Researcher: The target is an SRPBCC domain-containing protein from Auriculariales: MSHVFTVQAKATIAAPAADVWPALLDFKTYSEWNPFVRSFIVTDASGGELEPGTLPSAGQKIVMRTNMPPTLTGPGSREVRCDITHFDHDAYRACWANNEFPSWFLRTERWSVLTQEELEDGTKQTVYETQEAFAGWGAYLVKWFVGTKVQQGFTAMANALKDRVEARPPVPAS
The starting design is a nanobody: QVQLQESGGGLVQAGGSLRLSCAASGSTFSPNYMGWYRQAPGKQREFVAISVLGITDYAGSVKGRFTISRDNAKNTVYLQMNSLEPEDTAVYYCNVWVPPYNYWGQGTQVTVSA

Modelled complex:
Amino acid sequence: MSHVFTVQAKATIAAPAADVWPALLDFKTYSEWNPFVRSFIVTDASGGELEPGTLPSAGQKIVMRTNMPPTLTGPGSREVRCDITHFDHDAYRACWANNEFPSWFLRTERWSVLTQEELEDGTKQTVYETQEAFAGWGAYLVKWFVGTKVQQGFTAMANALKDRVEARPPVPAS
Amino acid sequence: QVQLQESGGGLVQAGGSLRLSCAASGSTFSPNYMGWYRQAPGKQREFVAISVLGITDYAGSVKGRFTISRDNAKNTVYLQMNSLEPEDTAVYYCNVWVPPYNYWGQGTQVTVSA
Repeated sequence: MSHVFTVQAKATIAAPAADVWPALLDFKTYSEWNPFVRSFIVTDASGGELEPGTLPSAGQKIVMRTNMPPTLTGPGSREVRCDITHFDHDAYRACWANNEFPSWFLRTERWSVLTQEELEDGTKQTVYETQEAFAGWGAYLVKWFVGTKVQQGFTAMANALKDRVEARPPVPAS
Repeated sequence: QVQLQESGGGLVQAGGSLRLSCAASGSTFSPNYMGWYRQAPGKQREFVAISVLGITDYAGSVKGRFTISRDNAKNTVYLQMNSLEPEDTAVYYCNVWVPPYNYWGQGTQVTVSA
């Protein structure tokens, strides 16, 4: 319920949110650019593979692998399984929770959001924000032993998303 | 590096009992967190029991029938499973958490026949 600590990161990306969101959801390419989350697989509630092109939604599950410390090599040293609790493709908001442990011991909840801004010259940019709240008794162990490493991972991913999107040509509007 | 070896699985009739064991090696100290999870065919792995810092807890579906215990001198955790039901059929995995890493055994099959 109440959290012990949070970790957050953000990046300002010189692109409209409509260009950033597909890059964030392009899970199959994560091993190419994401030094923190090396793989990210969305499954149905039973763990079955989704059909290509299926958009993530609440009630689905995630299996991801992460590197600590972040690096572009290898498949990820940590496996993390989460439940998607919110995924709004119009508002560019997503939330998922790690419920693998009893909640009194450790529960985490991560949200990510894109907020589009219009500059004075009419160009658009996007603020990517992500935060993870850590609750339960085990959250003190996480904070004590690995809190800085988790922060490094979130920061590395935010910066890599920025670099990935800013290196791509804009998708033409039709 | 922690290595885990489960044993004690098998085939048992409904109403019967089994005791699973999991020995931890590759660490020079007893882990504070040891637990049991299970995965039935076609389902996600689910929590069964935890022993952490002298506290135990159980999934609601096994509470009162299963008991987790530890022998810290042997770095071994046990799961006593009584009044087994066909719905308990699964591969049972031992788990040790040493932040930020989860360590898992290879699993031991438990099959409960009607």
How does it sit?

Modeller: All structures and binding effects here are computed, not measured, and numbering is sequential along each chain. The binder's Y33, F47, I50, V52, I55 and W97 cover a hydrophobic target loop carrying F101, P102, W104 and F105. Binder D57 hydrogen-bonds to that W104, while CDR3 also reaches target L141, V142, V146 and R78.

Researcher: With that as the template, will the target be bound less tightly after Y33G/I55P?

Modeller: Yes, less tightly, by prediction. Glycine in CDR1 gives up the tyrosine's packing on target F101 and F105, while proline in CDR2 still meets target W104. Lost packing or altered backbone flexibility could be responsible.

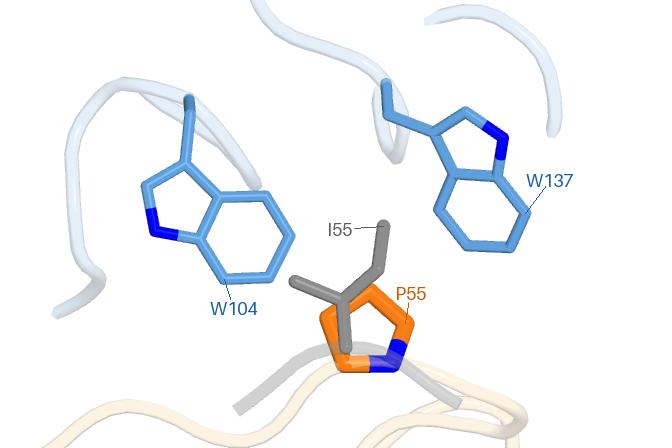
I55P beside target W104 and W137, with the old side chain gray, the new one orange and target residues blue. Throughout, dashed lines are the polar contacts of just the one model drawn; the text follows the consensus of the predictions, so the two can differ.

Researcher: Does Y33M/D57F disrupt association?

Modeller: Yes, predicted association is badly disrupted, with no reliable pose. Methionine replaces the ring against target F101 and F105, and phenylalanine in CDR2 cannot make aspartate's hydrogen bond to target W104. Either might matter.

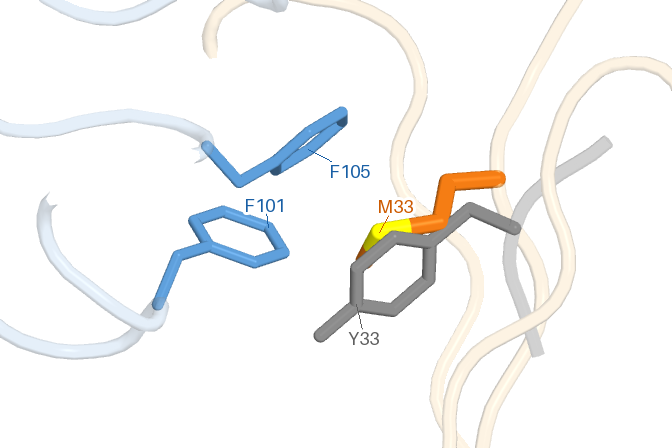
Y33M with target F101 and F105.

Researcher: My colleague thinks Y101G/N102D binds more poorly than the template. Is that true?

Modeller: The predictions agree: far more poorly, with no dependable placement. In CDR3, the tyrosine lay against target S77 and R78, and the asparagine grazed target E100 and F101. Aspartate might be repelled by that glutamate.

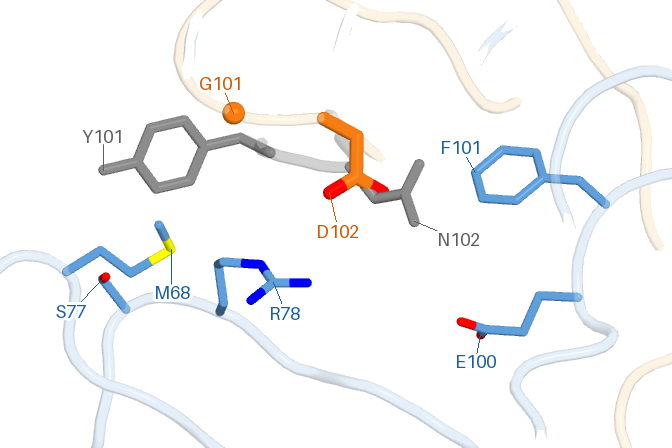
Y101G/N102D laid onto the template's pose, with target M68, S77, R78, E100 and F101.

Researcher: What is the net effect of L53T/P99H?

Modeller: A large predicted loss, leaving the pose uncertain. The CDR2 leucine rested on target W137, and the CDR3 proline brushed target L141 and V146. Both replacements are more polar, and removing proline may also loosen the loop.

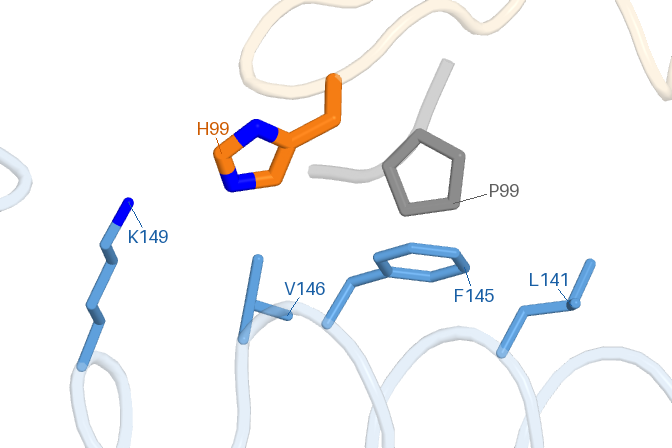
P99H laid onto the template's pose, with target L141, F145, V146 and K149.

Researcher: Does I50L/N102A lose or gain affinity?

Modeller: It loses much of its predicted affinity and has no convincing pose. I50, in CDR2, sat against target P102 and F105, where leucine's different branching may fit badly. Alanine also removes the binder's amide near target E100, so the cause is unclear.

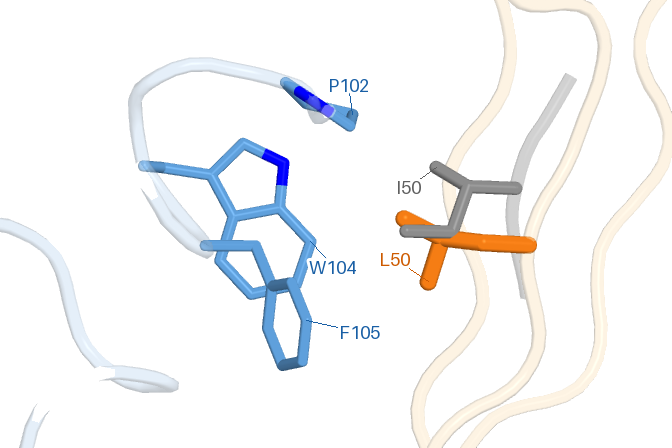
I50L with target P102, W104 and F105.

Researcher: Evaluate F29W/Y33A: better, worse or equivalent?

Modeller: A better predicted binder, and the new template. Neither residue at CDR1 position 29 steadily touches the target. Alanine keeps target F105 but releases F101, which binder I50 now meets. Binder P99 gains target L141, while binder L53 leaves W137. A small side chain may let the surfaces settle together, although the earlier glycine mutant fared worse and the tryptophan could contribute.

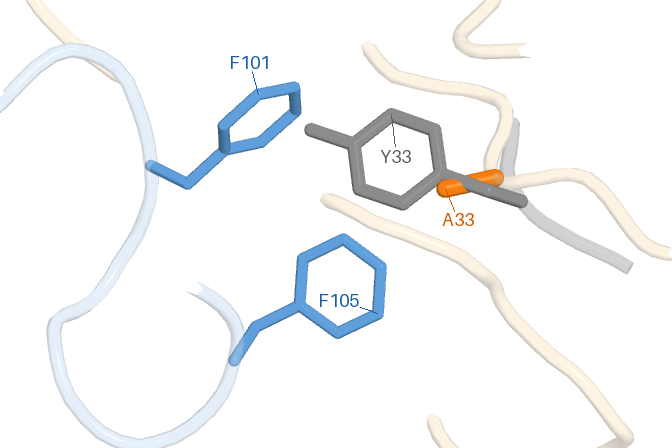
Y33A with target F101 and F105.

Researcher: Will the target be bound less tightly after A33F/Y101V?

Modeller: Yes, far less tightly in the prediction, with no trustworthy pose. Phenylalanine restores bulk beside target F105. Valine removes a tyrosine that, in this template, lies on target R78 and hydrogen-bonds to the backbone of target M68. I cannot separate their effects.

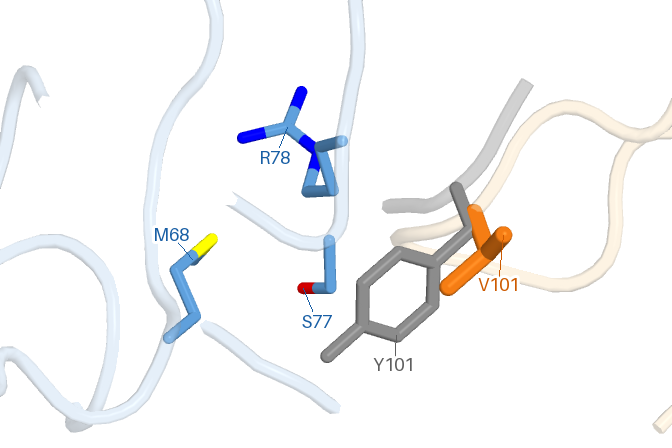
Y101V with target M68, S77 and R78.

Researcher: Does I55F/P100I disrupt association?

Modeller: No, predicted association is about the same, so the template stays. Phenylalanine only skims target W104 and W137, whereas isoleucine packed against W104. In CDR3, I100 keeps proline's contacts with target M68, R78 and V146, including the backbone hydrogen bond to R78, and adds V142. Gains and losses may cancel.

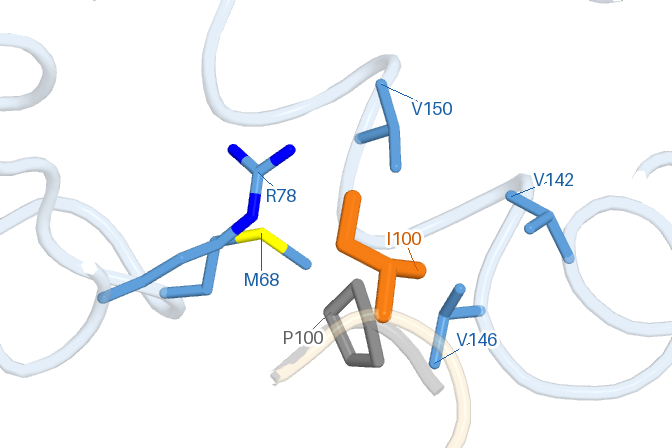
P100I with target M68, R78, V142, V146 and V150.

Researcher: Is my colleague right that I55H/N102L binds more poorly?

Modeller: Yes, according to the predictions. The more polar histidine loses hold of target W104. Leucine keeps asparagine's contact with target F101 and adds E100, an awkward neighbour for a greasy side chain. Binder Y101 also loses its hydrogen bond to target M68.

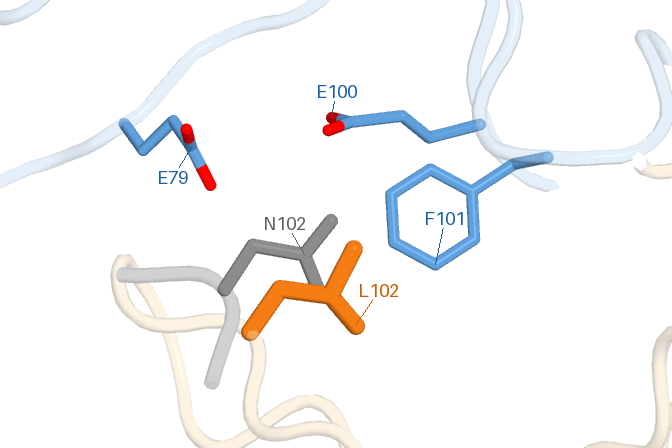
N102L with target E79, E100 and F101.

Researcher: What is the net effect of P100I/Y101G?

Modeller: A net gain in predicted binding, so both mutations enter the template. Isoleucine retains only target V146 of proline's partners, and glycine loses the bond to target M68 and scarcely reaches R78. Meanwhile, binder P99 gains target F145 and binder R45 meets target R81. A more flexible CDR3 may settle better on the target's helix. Each mutation appeared earlier with another partner and no gain, so context seems to matter.

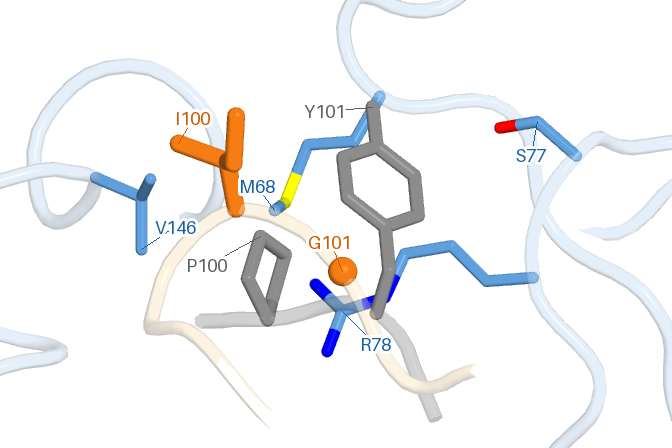
P100I/Y101G with target M68, S77, R78 and V146.

Researcher: Does V52G/D57I lose or gain affinity?

Modeller: Predicted affinity drops steeply, and no clear pose emerges. Glycine removes CDR2's valine from target W104 and F105, while isoleucine cannot accept a hydrogen bond from W104. Together they probably undo the grip on that tryptophan.

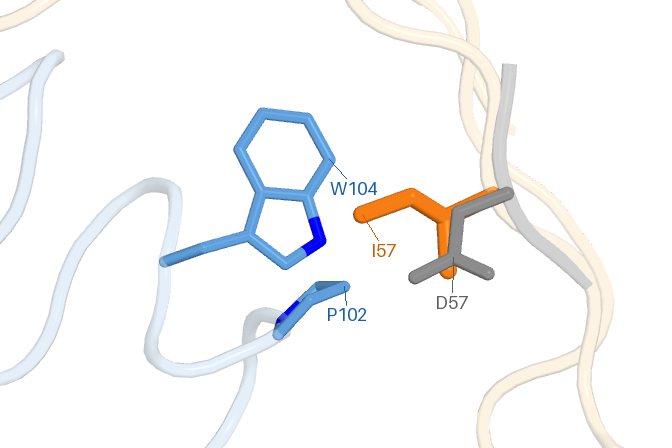
D57I laid onto the template's pose, with target P102 and W104.

Researcher: Is D57A/I100F better, worse or equivalent?

Modeller: A worse predicted binder. Alanine loses the hydrogen bond and hardly touches target W104. Phenylalanine only brushes target R78 and V146, where isoleucine packed on V146. Binder R45 also loses a salt bridge to target E100.

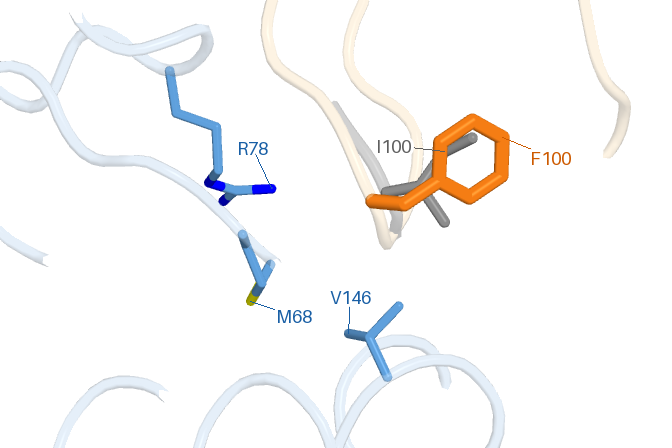
I100F with target M68, R78 and V146.

Researcher: Will the target be bound less tightly after I50Y/I100R?

Modeller: Yes, predicted binding is far weaker, without a credible pose. Tyrosine may crowd target P102 and F105, where isoleucine fitted. Arginine replaces a hydrophobic contact on target V146 with a positive charge near target R78.

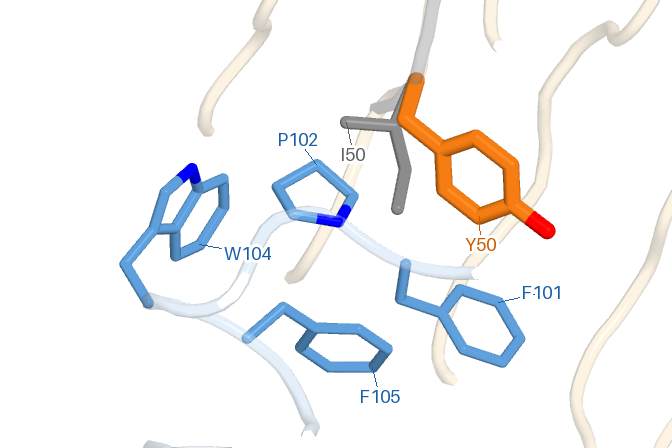
I50Y laid onto the template's pose, with target F101, P102, W104 and F105.

Researcher: Does I50V/N102R disrupt association?

Modeller: Yes, severely in the prediction, and the placement is unreliable. Valine shortens the side chain against target P102 and F105. Arginine replaces an asparagine lightly touching target R78, E79, E100 and F101. The nearby glutamates might suit its charge, but its bulk may not fit.

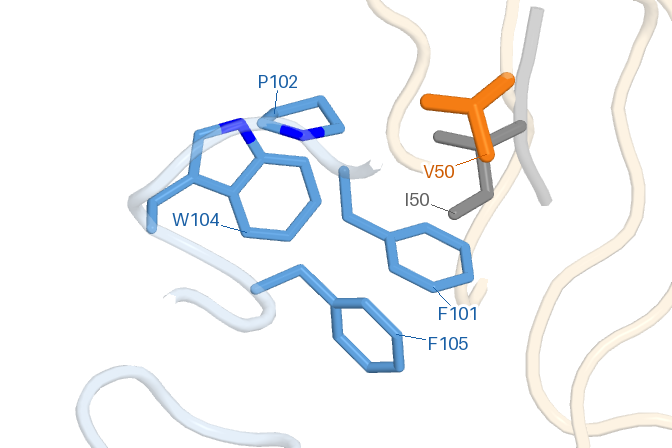
I50V with target F101, P102, W104 and F105.

Researcher: My colleague expects N32V/L53G to bind more poorly. Do you agree?

Modeller: No, it is predicted to bind more strongly and becomes the template. Valine in CDR1 keeps asparagine's contact with target L141 and adds F105, plausibly suiting these nonpolar neighbours. Binder W29 now reaches target F145. Position 53 has no steady contact before or after, though glycine could help by changing CDR2's shape.

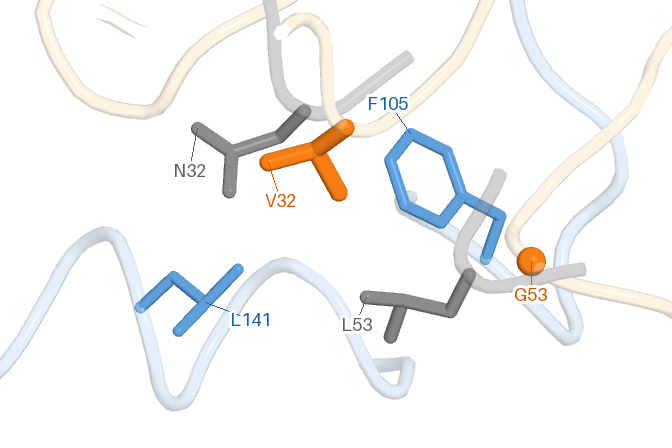
N32V/L53G with target F105 and L141.

Researcher: What is the net effect of V32L/I55R?

Modeller: A net loss in predicted binding. Leucine keeps target L141 but loses F105, perhaps fitting between them less well than compact valine. Arginine still lies on target W104, but brings charge to a hydrophobic spot.

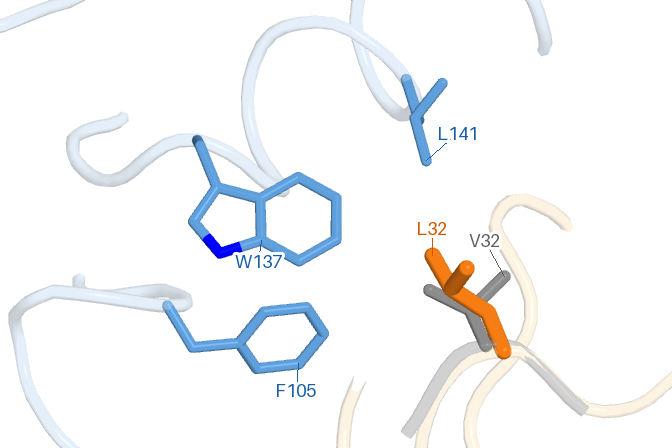
V32L with target F105, W137 and L141.

Researcher: Which design is best overall?

Modeller: The one carrying F29W/N32V/Y33A/L53G/P100I/Y101G, predicted to bind far better than the start, with a confidently modelled interface: QVQLQESGGGLVQAGGSLRLSCAASGSTWSPVAMGWYRQAPGKQREFVAISVGGITDYAGSVKGRFTISRDNAKNTVYLQMNSLEPEDTAVYYCNVWVPIGNYWGQGTQVTVSA

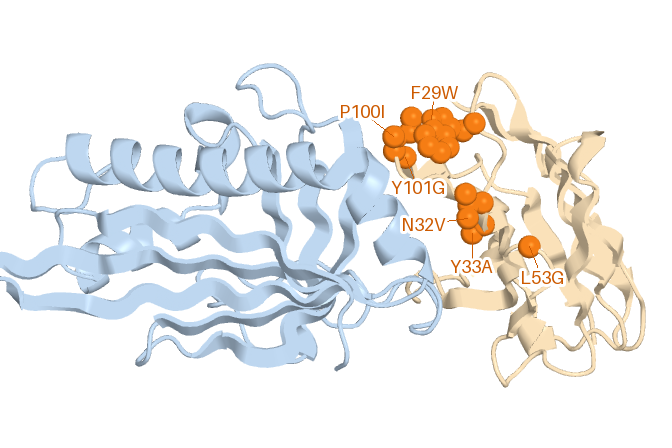
The final complex, with the target pale blue, the binder pale orange and side chains that differ from the start as orange spheres.

Researcher: What does this target want from a binder?

Modeller: The predictions favor hydrophobic cover for its F101, P102, W104 and F105 loop and its helical L141, V142, F145 and V146. On the binder, W97 spans both patches, F47, I50, V52 and I55 hold the loop, and W29, P99 and I100 meet the helical patch. Compact V32 and A33 suit target F105, with flexible glycines at binder positions 53 and 101. The binder's polar anchors are D57 to target W104, Y37 and R45 to target E100, and the I100 backbone to target R78.

Every mutant replacing binder I50, D57 or N102 fares worse in the predictions, so avoid disturbing them, and be wary of charge at binder positions 55 and 100. Because mutations always came in pairs, these preferences remain inferences.